# Side-chain requirements of a minibinder for a bacterial DUF4087 domain-containing protein

Target sequence: MATSRPTAPQPPVQPQSPPQPIAQTSTSFETRCGWFSNPTPGNISLYDADREWIIGVQGGHQVATDWDWPNFAPDQWVVTNVGSYGYGCACMDVRTNPATGTINDIRNVRAQAIAICQQDPALNRWANLFP

Starting minibinder, 90 residues: MSKELELKQIEFEILVPDNPEILKEILEAVKEKYGVEPKALPLPSGRAIIRVRLPASEEEAEKRFEAVNKVLRKHGYELKSSLGSFEKLR

The predicted pose of the binder on its target:
């Protein structure tokens, strides 16, 4: 049973941005792939070729809409903490806010073999985090 | 049947402030208390991960953070959860 709901963030559904909607024109969905990292509760990031993209920070930003976690097979997830926290390699369709380095919406998440991220030279800058 | 340390090698991670003095003290405290070599891994967000592999049971996870929390409190922080969130003390 993939736990597609347990990370359901219950953030305020109310728009929290007072004057600006989401980032102008950069809000279309785009596919990003890289290291999906969840080292502790509520702290979730995607590290791709460009940067760390924040999906959630405990006490801070959280993706407001429901989204499903990548369905990692056991050999696609590296446990780095009690409670099965860790990292894996994933692709997802996202809307970002580049000014803040955040992901605001997620859909179509897909787990990948660890080796795909390990062997991607564009991800070499993250090798110490995801050995 | 239990081995002497019978415990698996469990990795754990704690998020802490990315402050060189705090990181040095945490690494020393973990090495002293648990006899292992932890790693400090700075993140772009001004936090750092302390990554440790210890022979441990899941039941002892909470006690594992005592040495880290002692350092954090000395520097005006405390862990907010047994899994390595922190906040500044008021």
């Amino acid at each position: 049973m993939a736990t597609s709901r347990p990370t359901a963030p219950q953030p305020p559904v109310q728009p929290q941005s007072p004057p600006q909607p989401i980032a102008q024109t950069s809000t279309s969905f785009e596919t990003r792939c890289g290291w999906f990292s969840n080292p502790t509760p509520g702290n979730i990031s995607l590290y791709d070729a460009d940067r760390e993209w924040i999906i959630g920070v405990q006490g801070g930003h959280q993706v407001a809409t429901d989204w499903d976690w990548p369905n990692f097979a056991p050999d696609q997830w590296v446990v780095t903490n009690v409670g099965s926290y860790g990292y894996g390699c994933a692709c997802m369709d996202v809307r970002t806010n580049p000014a803040t380095g955040t992901i605001n919406d997620i859909r179509n998440v897909r787990a990948q073999a660890i080796a795909i991220c390990q062997q991607d030279p564009a991800l070499n800058r993250w090798a110490n985090l995801f050995p | 049947m239990s081995k002497e340390l019978e415990l698996k090698q469990i990795e754990f991670e704690i998020l802490v402030p990315d402050n060189p003095e705090i990181l040095k003290e945490i690494l020393e405290a973990v090495k002293e208390k648990y006899g292992v070599e932890p790693k400090a891994l700075p993140l772009p967000s001004g936090r750092a991960i302390i990554r440790v592999r210890l022979p441990a049971s899941e039941e002892e996870a909470e006690k594992r953070f005592e040495a880290v929390n002692k350092v954090l409190r000395k520097h005006g922080y405390e862990l907010k959860s047994s899994l390595g969130s922190f906040e500044k003390l008021r």

The site on the target is built largely from loops, including P39 to N43 and T80 to V82. Strands supply the aromatic Y47 and the acidic E52, and a helix adds the hydrophobic W126 and L129.

All structures here are computed, and the effect of each mutation is inferred from a prediction rather than measured. Each variant is made from the running best and compared with it. Mutations always refer to the binder, whose starting sequence the model cannot place reliably on the target.

## The binder's strands and flanking helices

The first variant carries F86→Y in the third helix, a position with no assignable contacts. It is predicted to be harmless but no help, and is not kept. The added hydroxyl leaves the binder's placement uncertain.

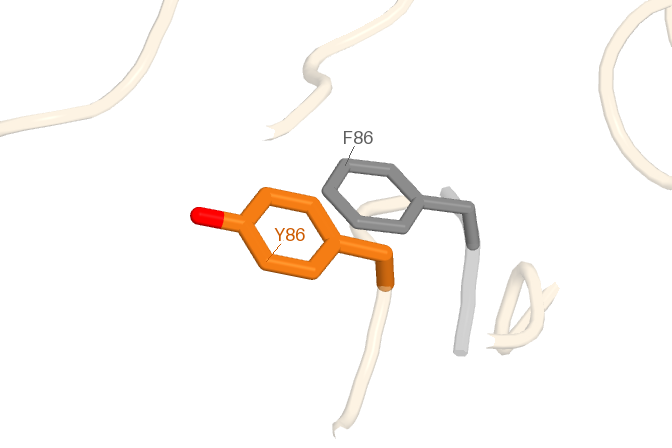
F86→Y, with the old side chain gray and the new one orange; target residues, blue in close-ups, are too distant to appear here. The close-ups each come from a single predicted structure, whose polar contacts are dashed; the text follows the consensus of the predictions, so the two can differ.

The next combines I10→V and E13→K in the first strand, L43→W in the second strand and E58→A in the second helix, all without known partners. It comes out behind in the prediction and is dropped. No dependable complex emerges to suggest why.

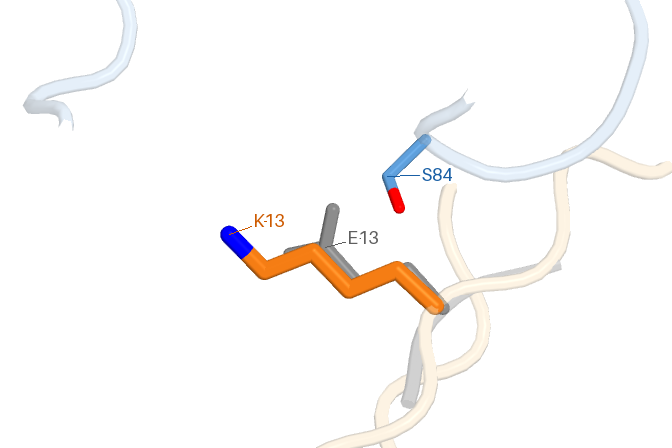
E13→K near target S84.

R47→D reverses a charge on the third strand, again where contacts are undefined. Predicted affinity falls, so arginine stays. The binder still has no settled position from which to read a cause.

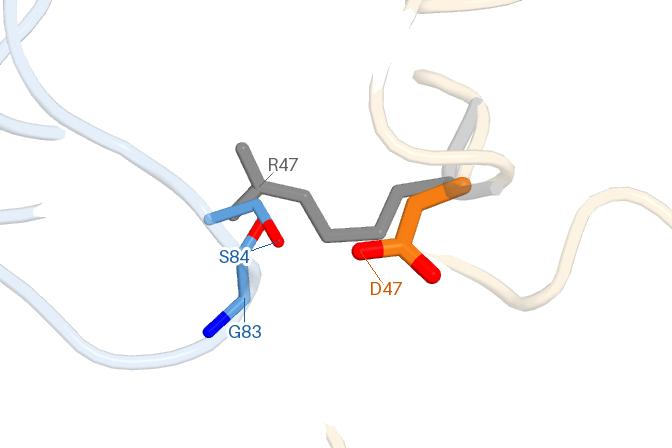
R47→D near target G83 and S84.

E13→K, now alone, reverses a charge on the first strand of the same unplaced design. By the model, it is less likely to bind. Glutamate is retained, though no reliable contacts explain the preference.

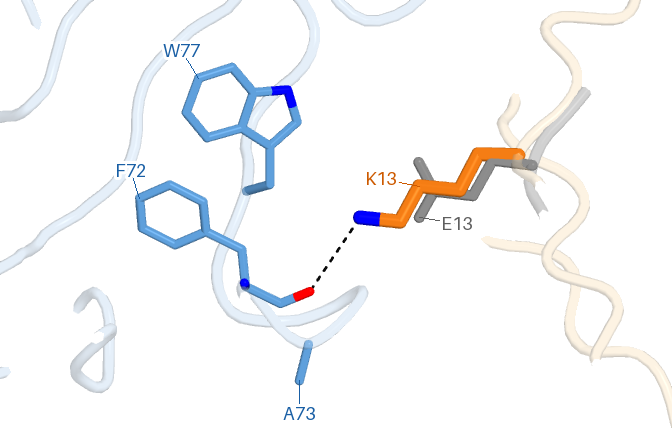
E13→K with target F72, A73 and W77.

## The first strand and the target's T80–V82 loop

F12→H exchanges a hydrophobic ring, with no established partner, for a smaller, polar one. The mutation is predicted to be helpful, and the variant becomes the running best. The binder now takes a defined position, with H12 grazing target T80, N81 and V82. Binder E13 packs against target T80 and N81, hydrogen-bonding to the former and making a backbone hydrogen bond with the latter. Histidine may suit this partly polar loop better than phenylalanine, although its own contact is light.

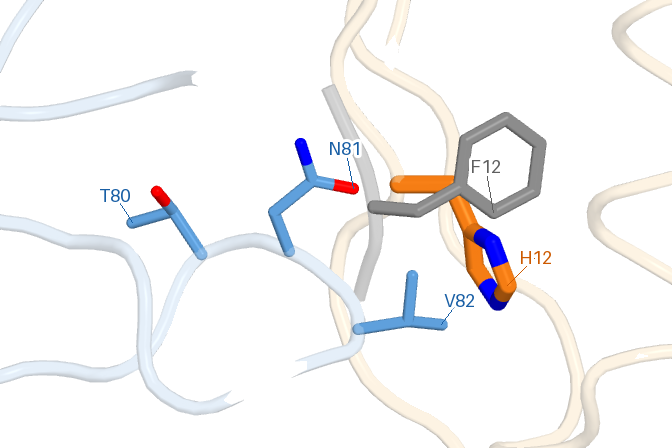
F12→H beside target T80, N81 and V82.

H12→L and E13→N alter both of those residues, together with Y34→M and K80→G. Binder Y34 has no lasting contact, and K80 only brushes target Q58. Predicted affinity falls sharply, and the variant is discarded. The defined placement disappears, plausibly because the polar contacts with the loop are disturbed, but no single mutation can be blamed.

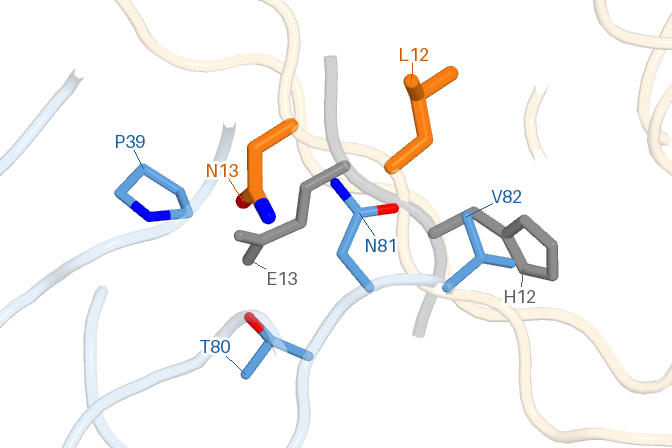
E13→N and H12→L with target P39, T80, N81 and V82.

Another variant joins I10→R, E13→A, K80→D and G84→Y. Binder I10 rests on target V82 and E13 bonds to the same loop, while K80 and G84 skim target Q58 and T40, respectively. The set is predicted to be very harmful and is not adopted. The model can no longer place the binder. Alanine cannot make a side-chain hydrogen bond and arginine puts charge against a valine, either of which could contribute.

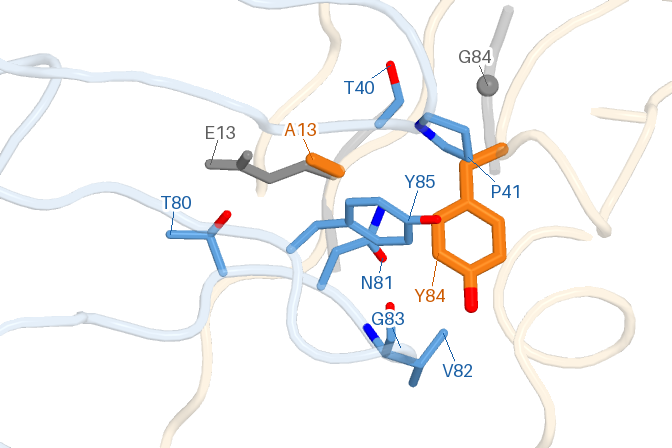
E13→A and G84→Y with target residues including T40, P41, T80 and N81.

## The margins of the interface

L89→P changes a loop residue near the binder's C terminus that makes no steady contact. It comes out ahead in the prediction and is carried forward. Proline has no regular partner either, but contacts shift elsewhere. Binder R51 now packs against target L129, while binder E13, I49 and L83 lose their packing with target N81, P39 and V82, respectively. The benefit appears indirect, perhaps arising from a more restricted backbone.

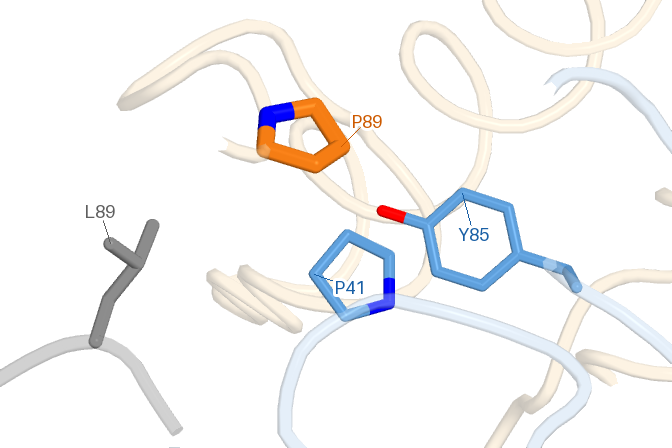
L89→P with target P41 and Y85.

I14→K replaces a first-strand residue that only just reaches target T40. The variant is predicted to bind much more weakly, so isoleucine stays. The complex becomes uncertain, which so faint a contact hardly explains. The binder's own sheet may need a branched, hydrophobic residue here.

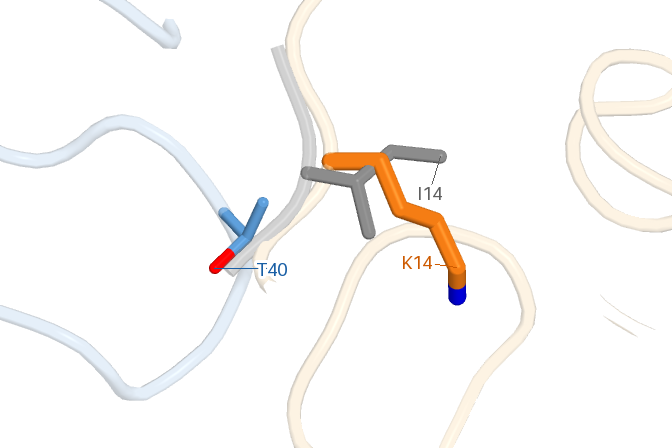
I14→K beside target T40.

I10→E, L41→V, E58→K and P89→I come together. In the running best, binder I10 lies against target N81, L41 against target L129 and E58 against target V82, while P89 has no steady partner. By the model, this variant is far less likely to bind, and it is set aside. No reliable placement remains. The altered packing residues and the removal of the helpful proline are all possible causes.

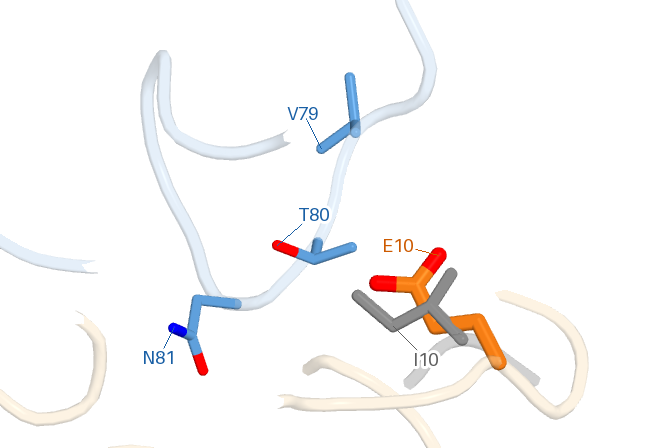
I10→E with target V79, T80 and N81.

S82→G removes a small third-helix side chain that has no persistent contact with the target. Predicted affinity drops steeply, and serine is kept. Glycine makes no such contact either, so the contacts offer no explanation. Its flexibility may destabilize the helix.

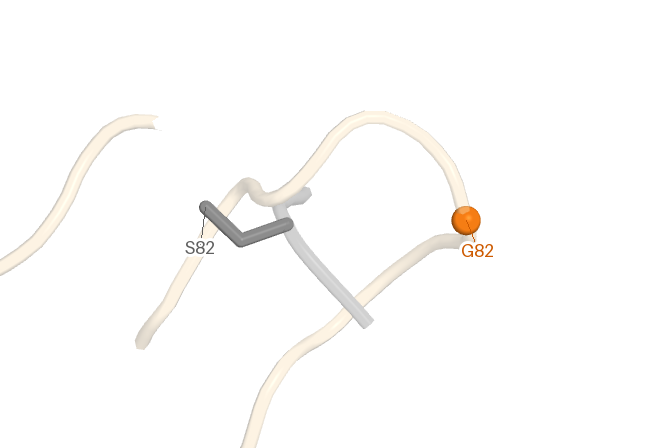
S82→G, with no target residue near enough to draw.

E58→Q removes the charge from the second-helix residue that leans on target V82. The variant comes out behind in the prediction and is not retained. Glutamine barely reaches the valine. Since valine is uncharged, the glutamate's charge may matter by positioning the side chain or its helix.

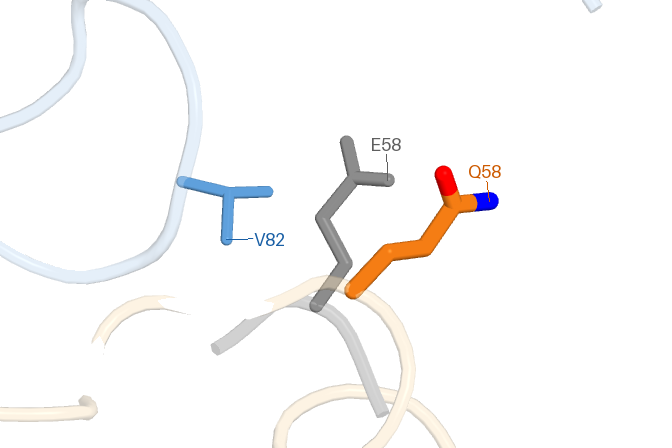
E58→Q beside target V82.

## The second and third strands and the surface around target E52

R47→Q replaces the arginine that hydrogen-bonds to target N43. It is predicted to be very harmful, and arginine again stays. The binder loses its defined position. Aspartate also fared worse here, which suggests a need for arginine's reach, its positive charge or both.

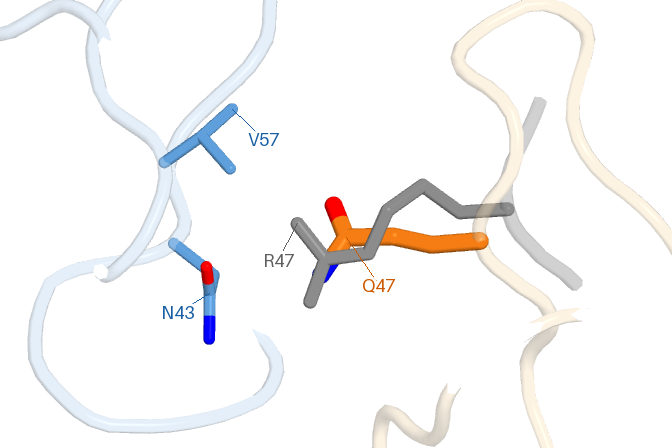
R47→Q with target N43 and V57.

L43→T is combined with K80→G, G84→E and F86→Y. Beforehand, binder L43 packs against target L129, K80 brushes target Q58, and G84 and F86 have no steady partners. Predicted affinity rises, and all four mutations enter the running best.

Binder T43 lightly touches target Y47, E52 and L129, while E84 packs against target T40 and hydrogen-bonds to target N81. Binder G80 and Y86 make no lasting contact. Elsewhere, binder S45 gains a backbone hydrogen bond to target E52, and binder E13 and R47 gain packing with target N81 and V57, respectively. Binder I10 loses its packing with target N81, as does R51 with target L129. A small, polar threonine may let the adjacent loop settle near the target's glutamate, but the new E84 contacts are an equally plausible source of the gain.

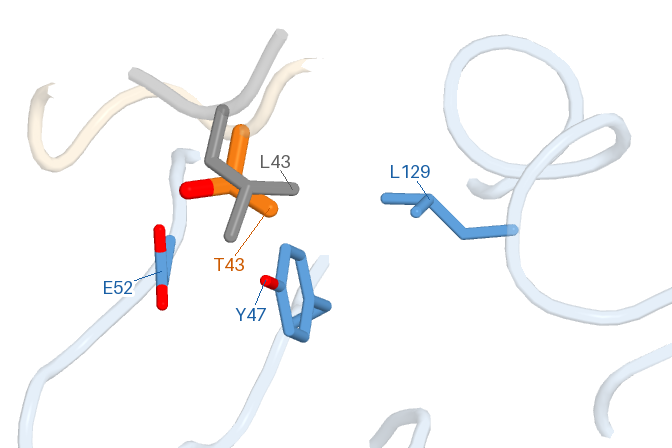
L43→T with target Y47, E52 and L129.

S45→E, R47→D, A61→D and R64→E each introduce an acid. Binder S45 hydrogen-bonds to target E52, and R47 engages target N43 and V57. Binder A61 sits against target V82, and R64 grazes target N81. The variant falls far behind in the prediction and is dropped. It has no dependable placement. Repulsion between target E52 and the new acids at positions 45 and 47 is a reasonable guess, although the helix mutations may contribute.

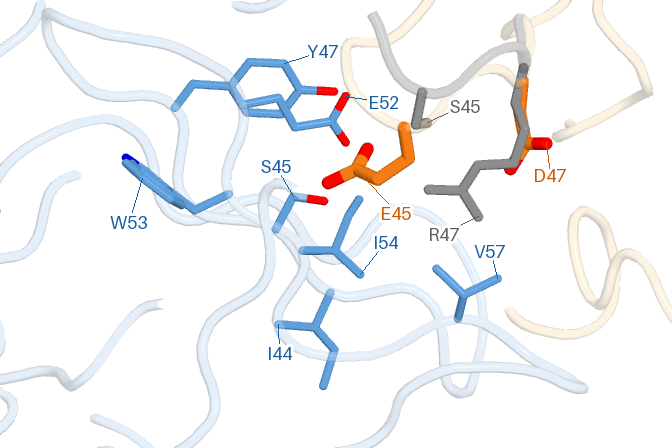
S45→E and R47→D with target residues including Y47, E52, I54 and V57.

## The binder's second and third helices

F65→W enlarges a second-helix ring that has no steady target contact. Predicted affinity is essentially unchanged, and the running best keeps phenylalanine. In this setting tryptophan also finds no lasting partner.

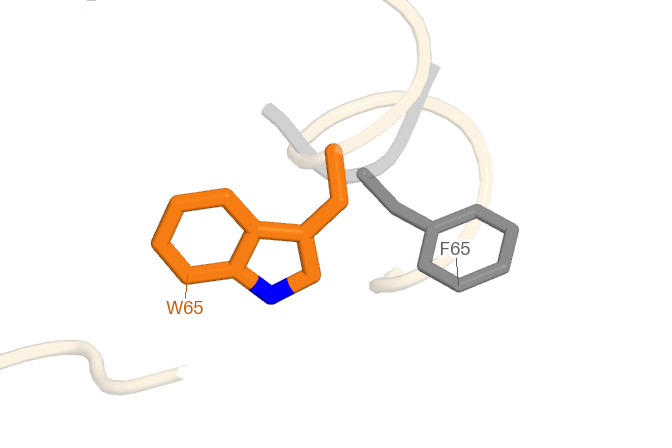
F65→W, with no target residue close enough to show.

F65→W then returns alongside R64→F, S81→N and E87→H. Of the original residues, only R64 has even a light regular contact, with target N81. This variant is predicted to bind much more tightly and becomes the running best.

Binder W65 now packs against target T40, P41 and N81 and hydrogen-bonds to that asparagine. The binder's own N81 skims target Q58, while F64 and H87 have no steady partners. Binder I10 gains packing with target T80 and N81, and H12 with target N81. Binder E11, E13 and R47 lose packing with target T80, N81 and V57, respectively. Tryptophan's broad ring and NH donor seem well suited to bridging two target loops. Because it did nothing alone, however, the gain must involve at least one accompanying mutation, which may help bring the ring into place.

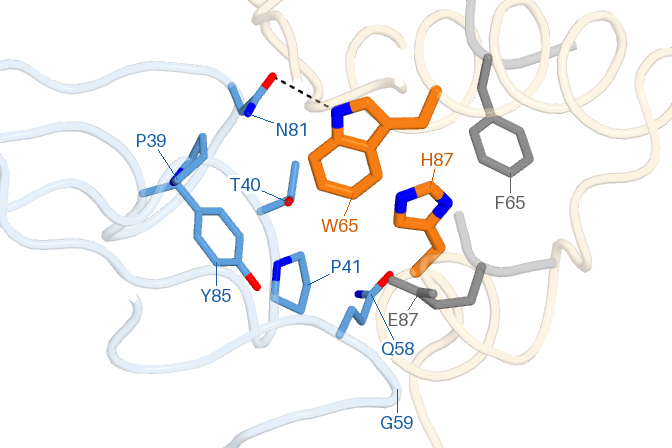
F65→W and E87→H with target residues including T40, P41, Q58 and N81.

## The interface as a whole

This last variant is the best overall. It comes out far ahead of the start in the prediction, with a confidently modelled interface. It carries F12→H, L43→T, R64→F, F65→W, K80→G, S81→N, G84→E, F86→Y, E87→H and L89→P.

Final sequence: MSKELELKQIEHEILVPDNPEILKEILEAVKEKYGVEPKALPTPSGRAIIRVRLPASEEEAEKFWEAVNKVLRKHGYELGNSLESYHKPR

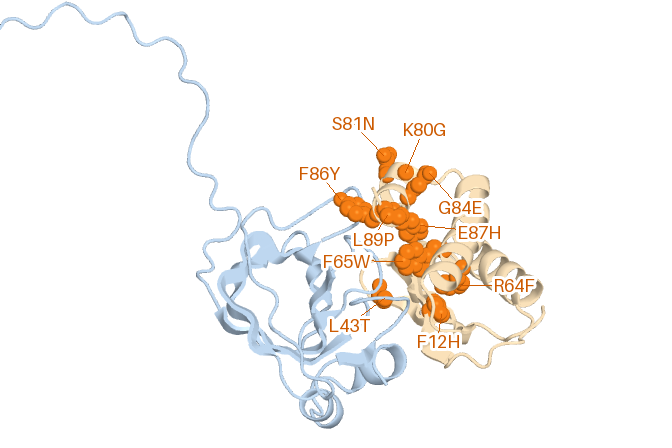
The final complex, with the target pale blue, the binder pale orange and side chains that differ from the start as orange spheres.

The predictions favor a binder that holds two regions of the target. At the target's T80–V82 and P39–N43 loops, the binder's first strand supplies hydrophobic packing from I10 and L15, a polar ring at H12, hydrogen bonds from E13 and a backbone-to-backbone bond between E11 and target N81. The second helix adds the acidic E58, the small A61 and, in the company of its partner mutations, the large aromatic W65.

Around target E52, the favored binder side chains are polar or positive: T43 and S45 form hydrogen bonds, and R47 forms a salt bridge in the final model. Beside them, binder P44 rests on target E52 and W126, L41 packs against target L129, and R51 hydrogen-bonds to the backbone of that target leucine.

The predictions disfavor lysine at binder positions 13 and 14, aspartate or glutamine at 47, glutamine at 58 and, on evidence from a combined variant, a cluster of acids near target E52. Positions without steady target contacts matter too, since the model prefers proline to leucine at 89 and serine to glycine at 82.